The starting design is a 65-residue minibinder whose two helices lie against 7,8-dihydroneopterin aldolase, a folate biosynthesis enzyme, here from Actinomycetota.

Target sequence: MSDEVRVHVRGLEVFGRHGVLAEETALGQRFVVDLTVCLTECPGVGTDDIADTLDYARLADEVAAIVAGAPSRLLEHLAGRIADHVLDEPRAAWTEVTVRKPHVALPHTVGETAVTLRRGARG

Starting binder sequence: MTKKERKKVLRNWAKHQLAYVKEGAEYYKEFFKSGFEPTKTQLVQYKNALEAAKQYKKLLKELKQ

Co-folded model of the target and the binder:
């Protein structure tokens, strides 16, 4: 009988230049990423060793670099790039990525727009 | 969107973005006063917040009626 371990990084704020509006790309804005990674195994449950689990700090840094890097027009595309990166981890069974745009340029009063994408390991 | 709607949308957007980066810049300014040596990342974030604030203010000025 094995444990199911889900690692979360929530509320990761990164300044990026994603969007379809020229002003979004030129000036940038805040994005917030929520990330869940389901592990096929996590020996750290037994060993209490950081080497035996998913390194949250490294993962957060890598995701932040993606969001701070090359712009995407669509949040779905950005979420897909993050998911693909996370799934390079051999122990990742699946990941769920939410990218939030807290202050959107829409002709409405909207608190945020967001996209959630769940992707499984390719095997 | 009409040109008038686009202008209003961008004004509201830039106002919210400006408020956000001003808060971030103030946070780092106060952190630096506490006597701790800033990391390279913290200095970059501070500089980015200051530059972004300038750009949002410029956009708001350009959008003023």

The binder's first helix makes most of the contacts. Its Trp13 nestles among the target's Glu23, Glu24, Leu27, Gln29 and Ala105, while its Arg6 forms a salt bridge with target Glu23. The second helix rests on the target's Phe15 and Leu27. All structures and changes in binding described here are computed, so treat them as plausible estimates rather than measurements.

Each round makes one or more swaps in the running best, which at first is the starting design.

## Round 1: Trp13Arg

Swapping Trp13 for arginine reduces predicted binding. Besides filling its niche, the tryptophan hydrogen-bonds to the target's Gln29 and the backbone of its His103. The arginine variant cannot be placed reliably on the target, so its contacts are unknown. A flexible, charged chain is probably a poor substitute for a broad, rigid ring, even with glutamates nearby.

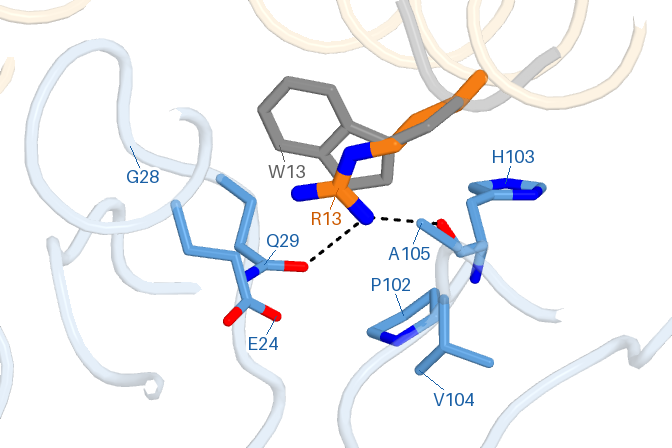
Trp13Arg near target Glu24, Gln29, His103 and Ala105, with the old side chain in gray, the new one in orange and target residues in blue. In every panel, a dashed line is a polar contact in that particular model; a bond that most other predictions lack is treated as absent in the text.

## Round 2: Leu10Asp

Predicted binding is reduced with Leu10Asp. On the first helix, Leu10 rests against the target's Glu23, and with aspartate there the binder has no dependable bound position. Putting a negative charge next to a glutamate may cause repulsion, in addition to removing the leucine's nonpolar surface.

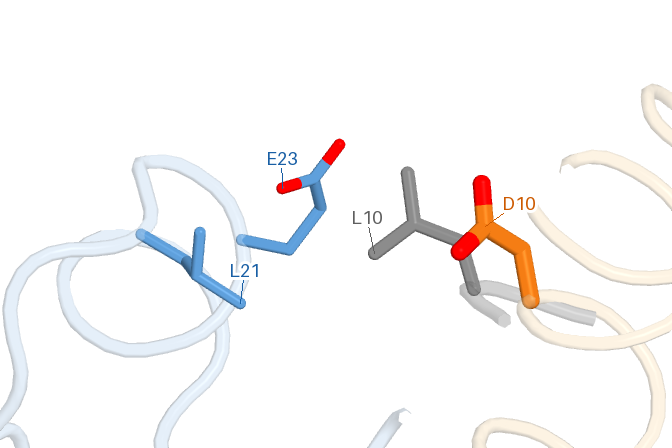
Leu10Asp beside the target's Leu21 and Glu23.

## Round 3: Leu10His and Leu59Met

Together, Leu10His and Leu59Met reduce predicted binding. Before the swaps, Leu10 touches target Glu23 and Leu59, on the second helix, touches target Leu27. Afterward the binder's placement is too uncertain to read, and the loss cannot be assigned to either swap. The starting design remains the running best.

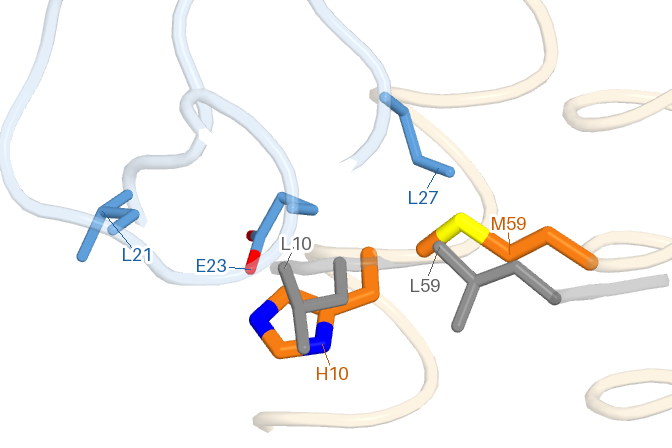
Leu10His and Leu59Met with target Leu21, Glu23 and Leu27.

## Round 4: Tyr20Trp

Tyr20Trp greatly improves predicted binding and gives a new running best. The tyrosine, on the first helix, leans on the target's Arg30. Tryptophan keeps that contact, reaches target Phe15 and hydrogen-bonds to target Glu13. Its larger ring system seems well suited to this patch, offering a flat face for packing and an NH for the acidic neighbor.

Other hydrogen bonds appear too, from binder Gln17 to the backbone of target Arg30 and from Thr39, in the binder's connecting loop, to target Asp61.

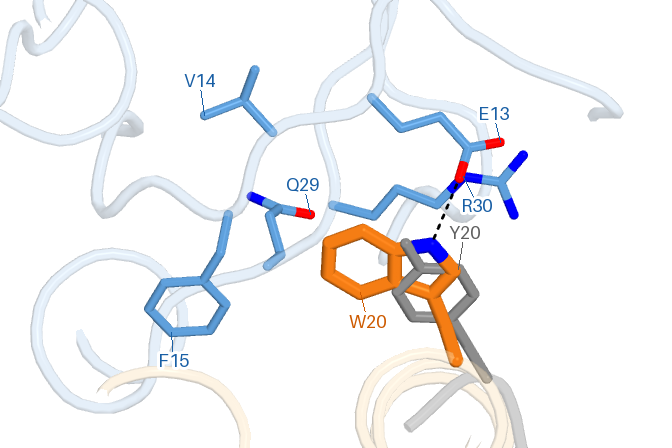
Tyr20Trp among the target's Glu13, Val14, Phe15 and Arg30.

## Round 5: Tyr56Ser

With Tyr56Ser, predicted binding is sharply reduced. Tyr56 extends from the second helix to lie against target Leu27 and hydrogen-bond to the backbone of target Gly28. No trustworthy arrangement emerges for the serine variant. Serine also has a hydroxyl, but it is presumably too short to span the same gap.

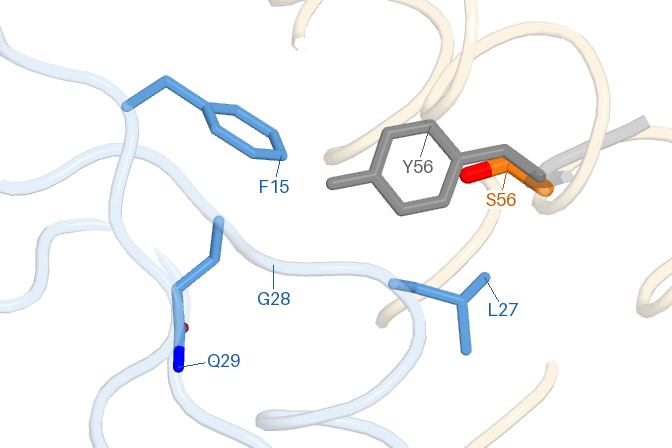
Tyr56Ser near target Phe15, Leu27, Gly28 and Gln29.

## Round 6: His16Gly

Replacing His16 with glycine reduces predicted binding. The histidine, on the first helix, sits against the target's His103, which glycine only grazes. Binder Trp20 gains some packing on target Glu13, apparently too little to compensate. In this design, the cost may come from the lost contact or from glycine's tendency to loosen a helix.

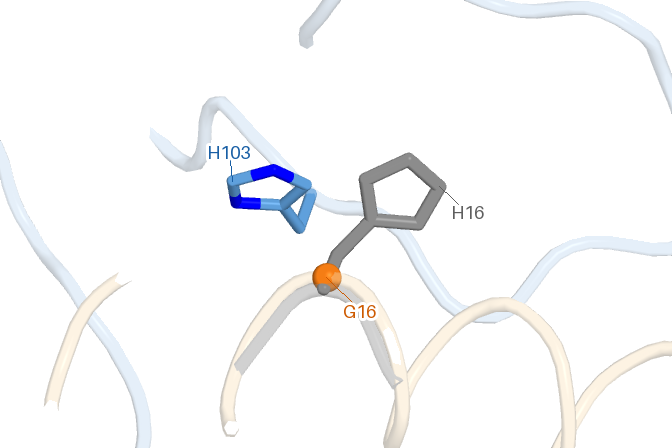
His16Gly next to the target's His103.

## Round 7: Leu10Val

Leu10Val leaves the design with reduced predicted binding. Both side chains touch the target's Glu23, so the contacts do not explain the difference. Valine is shorter and branches close to the backbone, which generally makes it less comfortable in a helix than leucine.

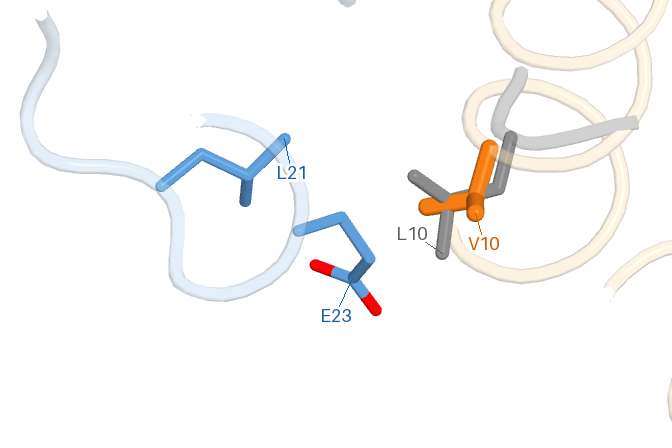
Leu10Val alongside target Leu21 and Glu23.

## Round 8: Gln17Asn

Predicted binding is improved by Gln17Asn, which joins Trp20 in the running best. At this stage Gln17 touches target Gln29 and hydrogen-bonds to the target backbone at Arg30 and His103. Asparagine, one carbon shorter, keeps the Gln29 contact and the Arg30 bond, and trades the His103 bond for packing against that residue.

Nearby, binder Trp13 gains packing on target His103, as does binder Trp20 on target Glu13. The shorter amide may let the first helix settle more snugly, a fit that could be worth more than the hydrogen bond it gives up.

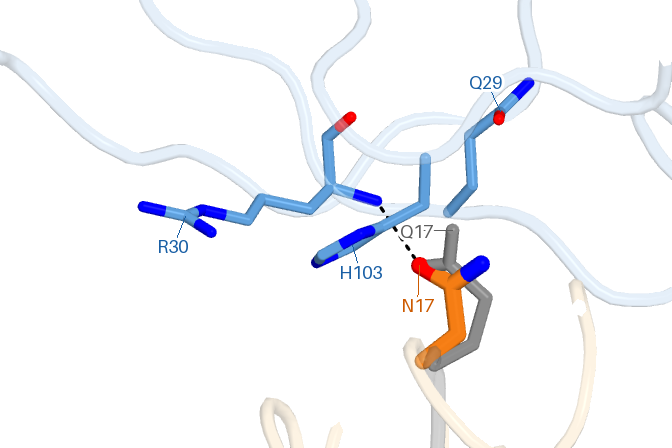
Gln17Asn with the target's Gln29, Arg30 and His103.

## Round 9: Val9Ile and Leu10His

Pairing Val9Ile with Leu10His reduces predicted binding. Isoleucine covers the same target loop residues as valine: Ala105, Leu106 and Pro107. His10 stays against target Glu23 and even adds a hydrogen bond to it. The contacts offer no clear reason for the loss, and neither swap is tested alone, but an extra hydrogen bond evidently does not guarantee a gain.

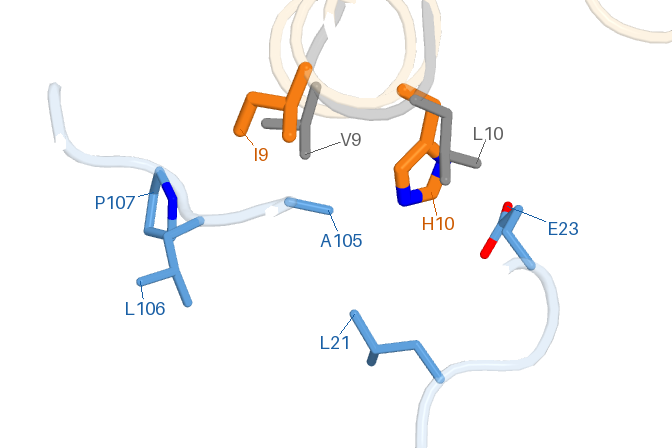
Val9Ile and Leu10His near target Glu23, Ala105, Leu106 and Pro107.

## Round 10: Leu59Trp

After Leu59Trp, predicted binding is essentially unchanged, so the swap is not kept. Tryptophan retains the leucine's contact with target Leu27 and extends to target Glu23. Meanwhile binder Trp13 picks up target Gly28, and binder Gln55 slips away from target Leu27. These gains and losses may roughly cancel.

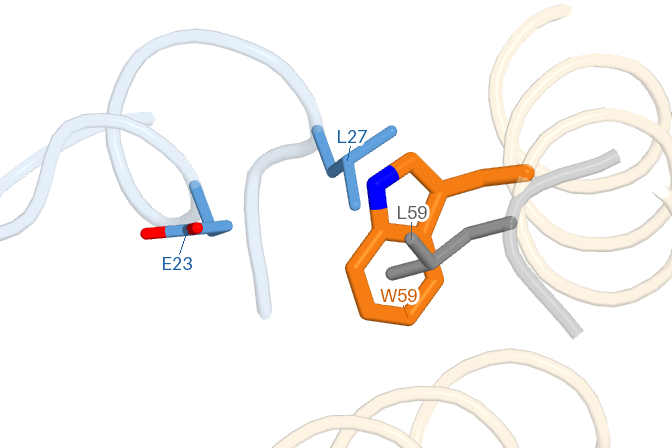
Leu59Trp beside the target's Glu23 and Leu27.

## Round 11: His16Gly and Leu59Phe

The combination of His16Gly and Leu59Phe improves predicted binding, and both swaps enter the running best. Phe59 spans the target's Leu27 and Glu23, where leucine reaches only Leu27. Gly16 has little contact with target His103, and binder Gln55 loses its packing on target Leu27.

It is tempting to credit the phenylalanine, since His16Gly alone is unfavorable in round 6. However, that round precedes Asn17, Leu59Phe is never tried alone, and tryptophan reaches the same target residues with no benefit. The gain can only be assigned to the pair.

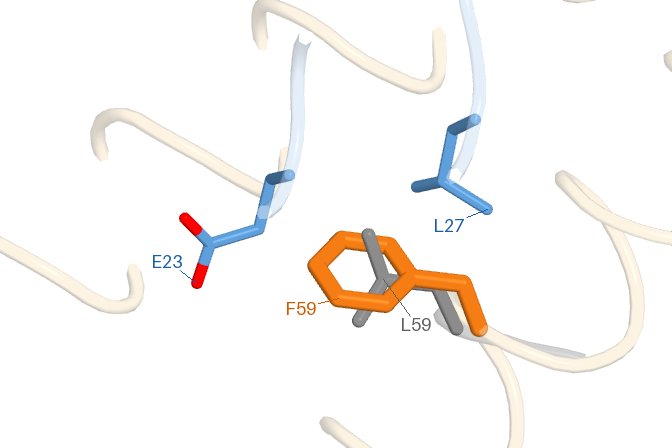
Leu59Phe with target Glu23 and Leu27.

## Round 12: Tyr56His

Tyr56His strongly reduces predicted binding. Histidine preserves both the contact with target Leu27 and the hydrogen bond to the backbone of target Gly28. The losses appear on the binder's other helix, where Asn17 no longer bonds to the backbone of target Arg30 and Trp20 parts from target Val14. Perhaps the smaller ring can hold its partners only by shifting the whole binder.

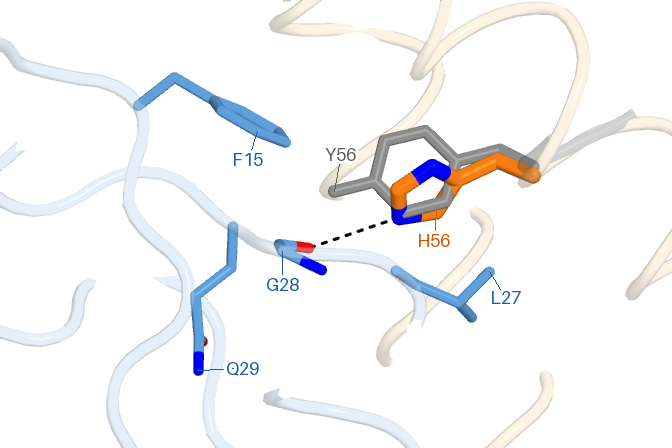
Tyr56His among the target's Phe15, Leu27, Gly28 and Gln29.

## Round 13: Asn48Ala and Tyr56His

Predicted binding is reduced when Asn48Ala accompanies Tyr56His. Position 48, on the second helix, touches target Phe15 with either side chain, and His56 again keeps the tyrosine's partners. The first-helix losses of round 12 recur, and binder Asn17 also leaves target His103. The drop is smaller than with Tyr56His alone, so alanine may soften it, though the contacts do not show how.

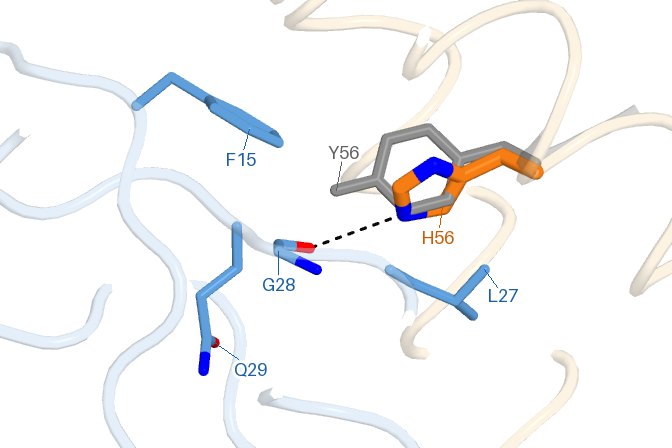
Tyr56His, one of this round's swaps, near target Phe15, Leu27 and Gly28.

## Round 14: Asn48Ala and Gln55Ala

Asn48Ala and Gln55Ala leave predicted binding about the same, and neither is carried forward. Ala48 still meets the target's Phe15, while position 55 only brushes the target's Leu27 before and after. The simplest reading is that neither amide side chain contributes much here.

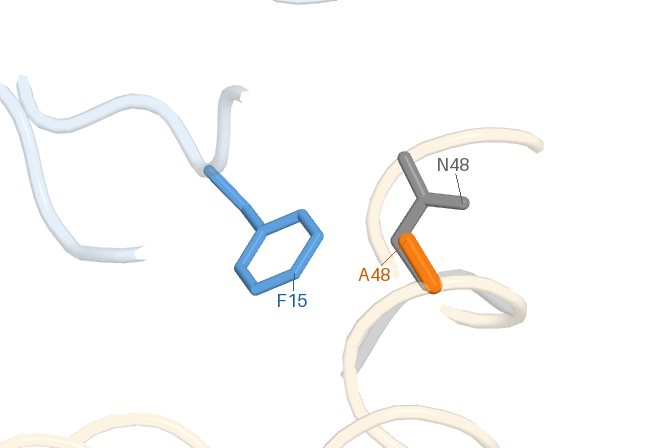
Asn48Ala next to the target's Phe15.

## Round 15: Trp20Asp

Changing Trp20 to aspartate reduces predicted binding. Aspartate forms a salt bridge with target Arg30 and a hydrogen bond to target His103, but gives up the target's Glu13, Val14 and Phe15.

The neighbors rearrange as well. Binder Trp13 reaches target Val104, and the backbone of binder Gly16 bonds to target His103. However, Trp13 and Asn17 both lose target Gln29, and Asn17 loses its bond to the Arg30 backbone. The new polar contacts apparently cannot replace the large ring and the fit it supports.

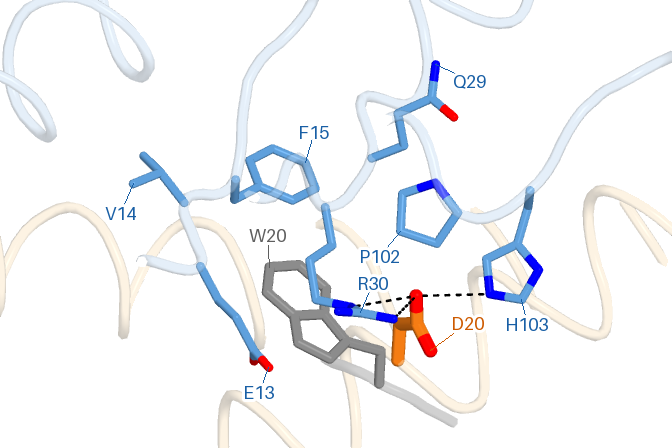
Trp20Asp with target Glu13, Val14, Phe15, Arg30 and His103.

## Round 16: Lys57Arg

Lys57Arg makes no appreciable difference to predicted binding, and the lysine stays. Neither side chain at this second-helix position has a lasting contact with the target. Exchanging one positive residue for another away from the interface would be expected to matter little.

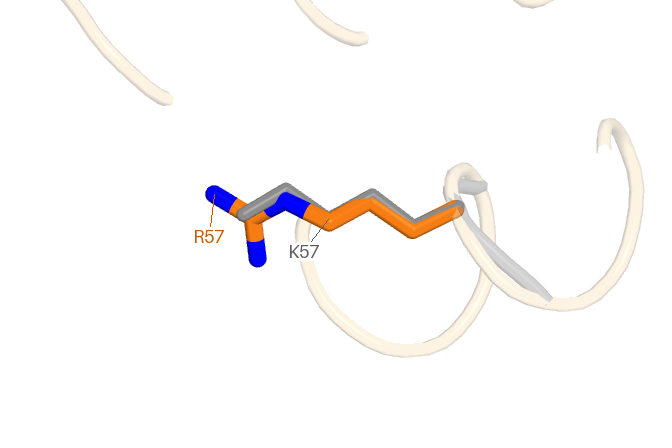
Lys57Arg, with no target residue close enough to be drawn.

## Round 17: Lys58Ile

Predicted binding is effectively unchanged by Lys58Ile, and the running best stays as it is. This swap replaces a charged side chain with a hydrophobic one, but neither engages the target consistently. Even a substantial chemical change seems to count for little at this position.

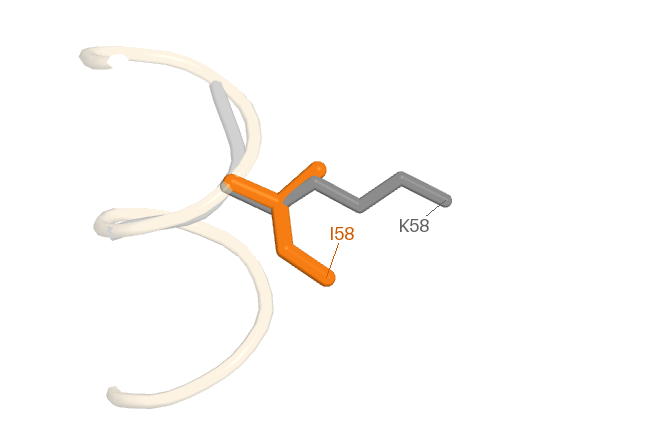
Lys58Ile on the binder, with no target residue near enough to show.

## Round 18: Tyr56Asn

With Tyr56Asn, predicted binding is greatly reduced. Asparagine hardly reaches target Leu27 and lacks the tyrosine's bond to the backbone of target Gly28. Binder Asn17 now bonds to that backbone, losing its bond to target Arg30 and its packing on target His103. Binder Trp13 gains target Val104, while binder Trp20 loses target Val14. As with histidine, a smaller residue at 56 appears to disturb the seating of the first helix.

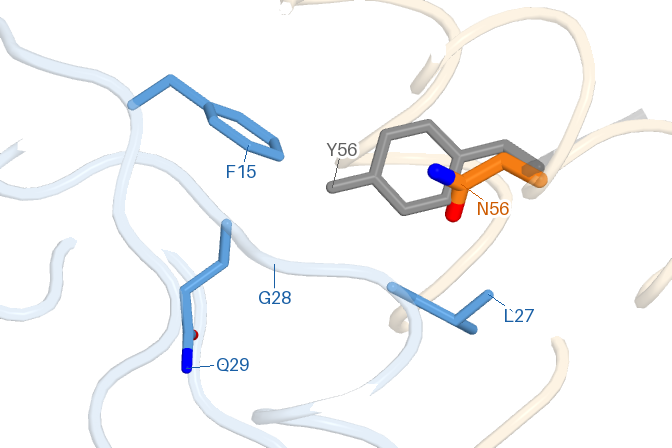
Tyr56Asn beside the target's Phe15, Leu27, Gly28 and Gln29.

## The final design

The best design overall is the one from round 11, carrying His16Gly, Gln17Asn, Tyr20Trp and Leu59Phe. Its predicted binding is greatly improved over the start, and its interface is modelled with confidence.

Final binder sequence: MTKKERKKVLRNWAKGNLAWVKEGAEYYKEFFKSGFEPTKTQLVQYKNALEAAKQYKKFLKELKQ

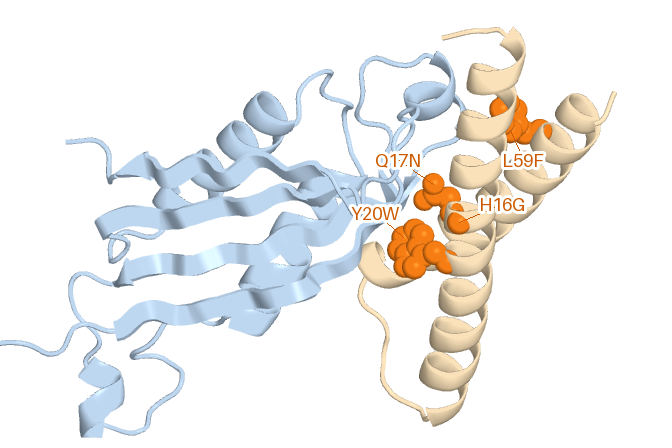
The final complex, with the target in pale blue, the binder in pale orange and the side chains that differ from the start as orange spheres.

## What this target wants from a binder

The predictions favor large aromatic side chains that both pack and hydrogen-bond. Binder Trp13 fills the niche around target Leu27, Gln29 and His103. Binder Trp20 covers target Val14, Phe15 and Arg30 while bonding to Glu13. Binder Tyr56 links target Leu27 with the Gly28 backbone. Between the tryptophans, a short amide at 17 is preferred, bonded to the backbone of target Arg30.

Around this core, leucine fares best among the residues tried at binder position 10, and phenylalanine at 59 is favored in combination with glycine at 16. The binder's Arg6, Val9, Thr39, Thr41 and Gln45 add contacts whose individual worth is untested, while its positions 48, 55, 57 and 58 tolerate the swaps tried.

Above all, the predictions argue against shrinking Tyr56, even to a residue that keeps its local contacts. They also disfavor arginine in place of Trp13, aspartate next to target Glu23, and trading the broad packing of Trp20 for a salt bridge.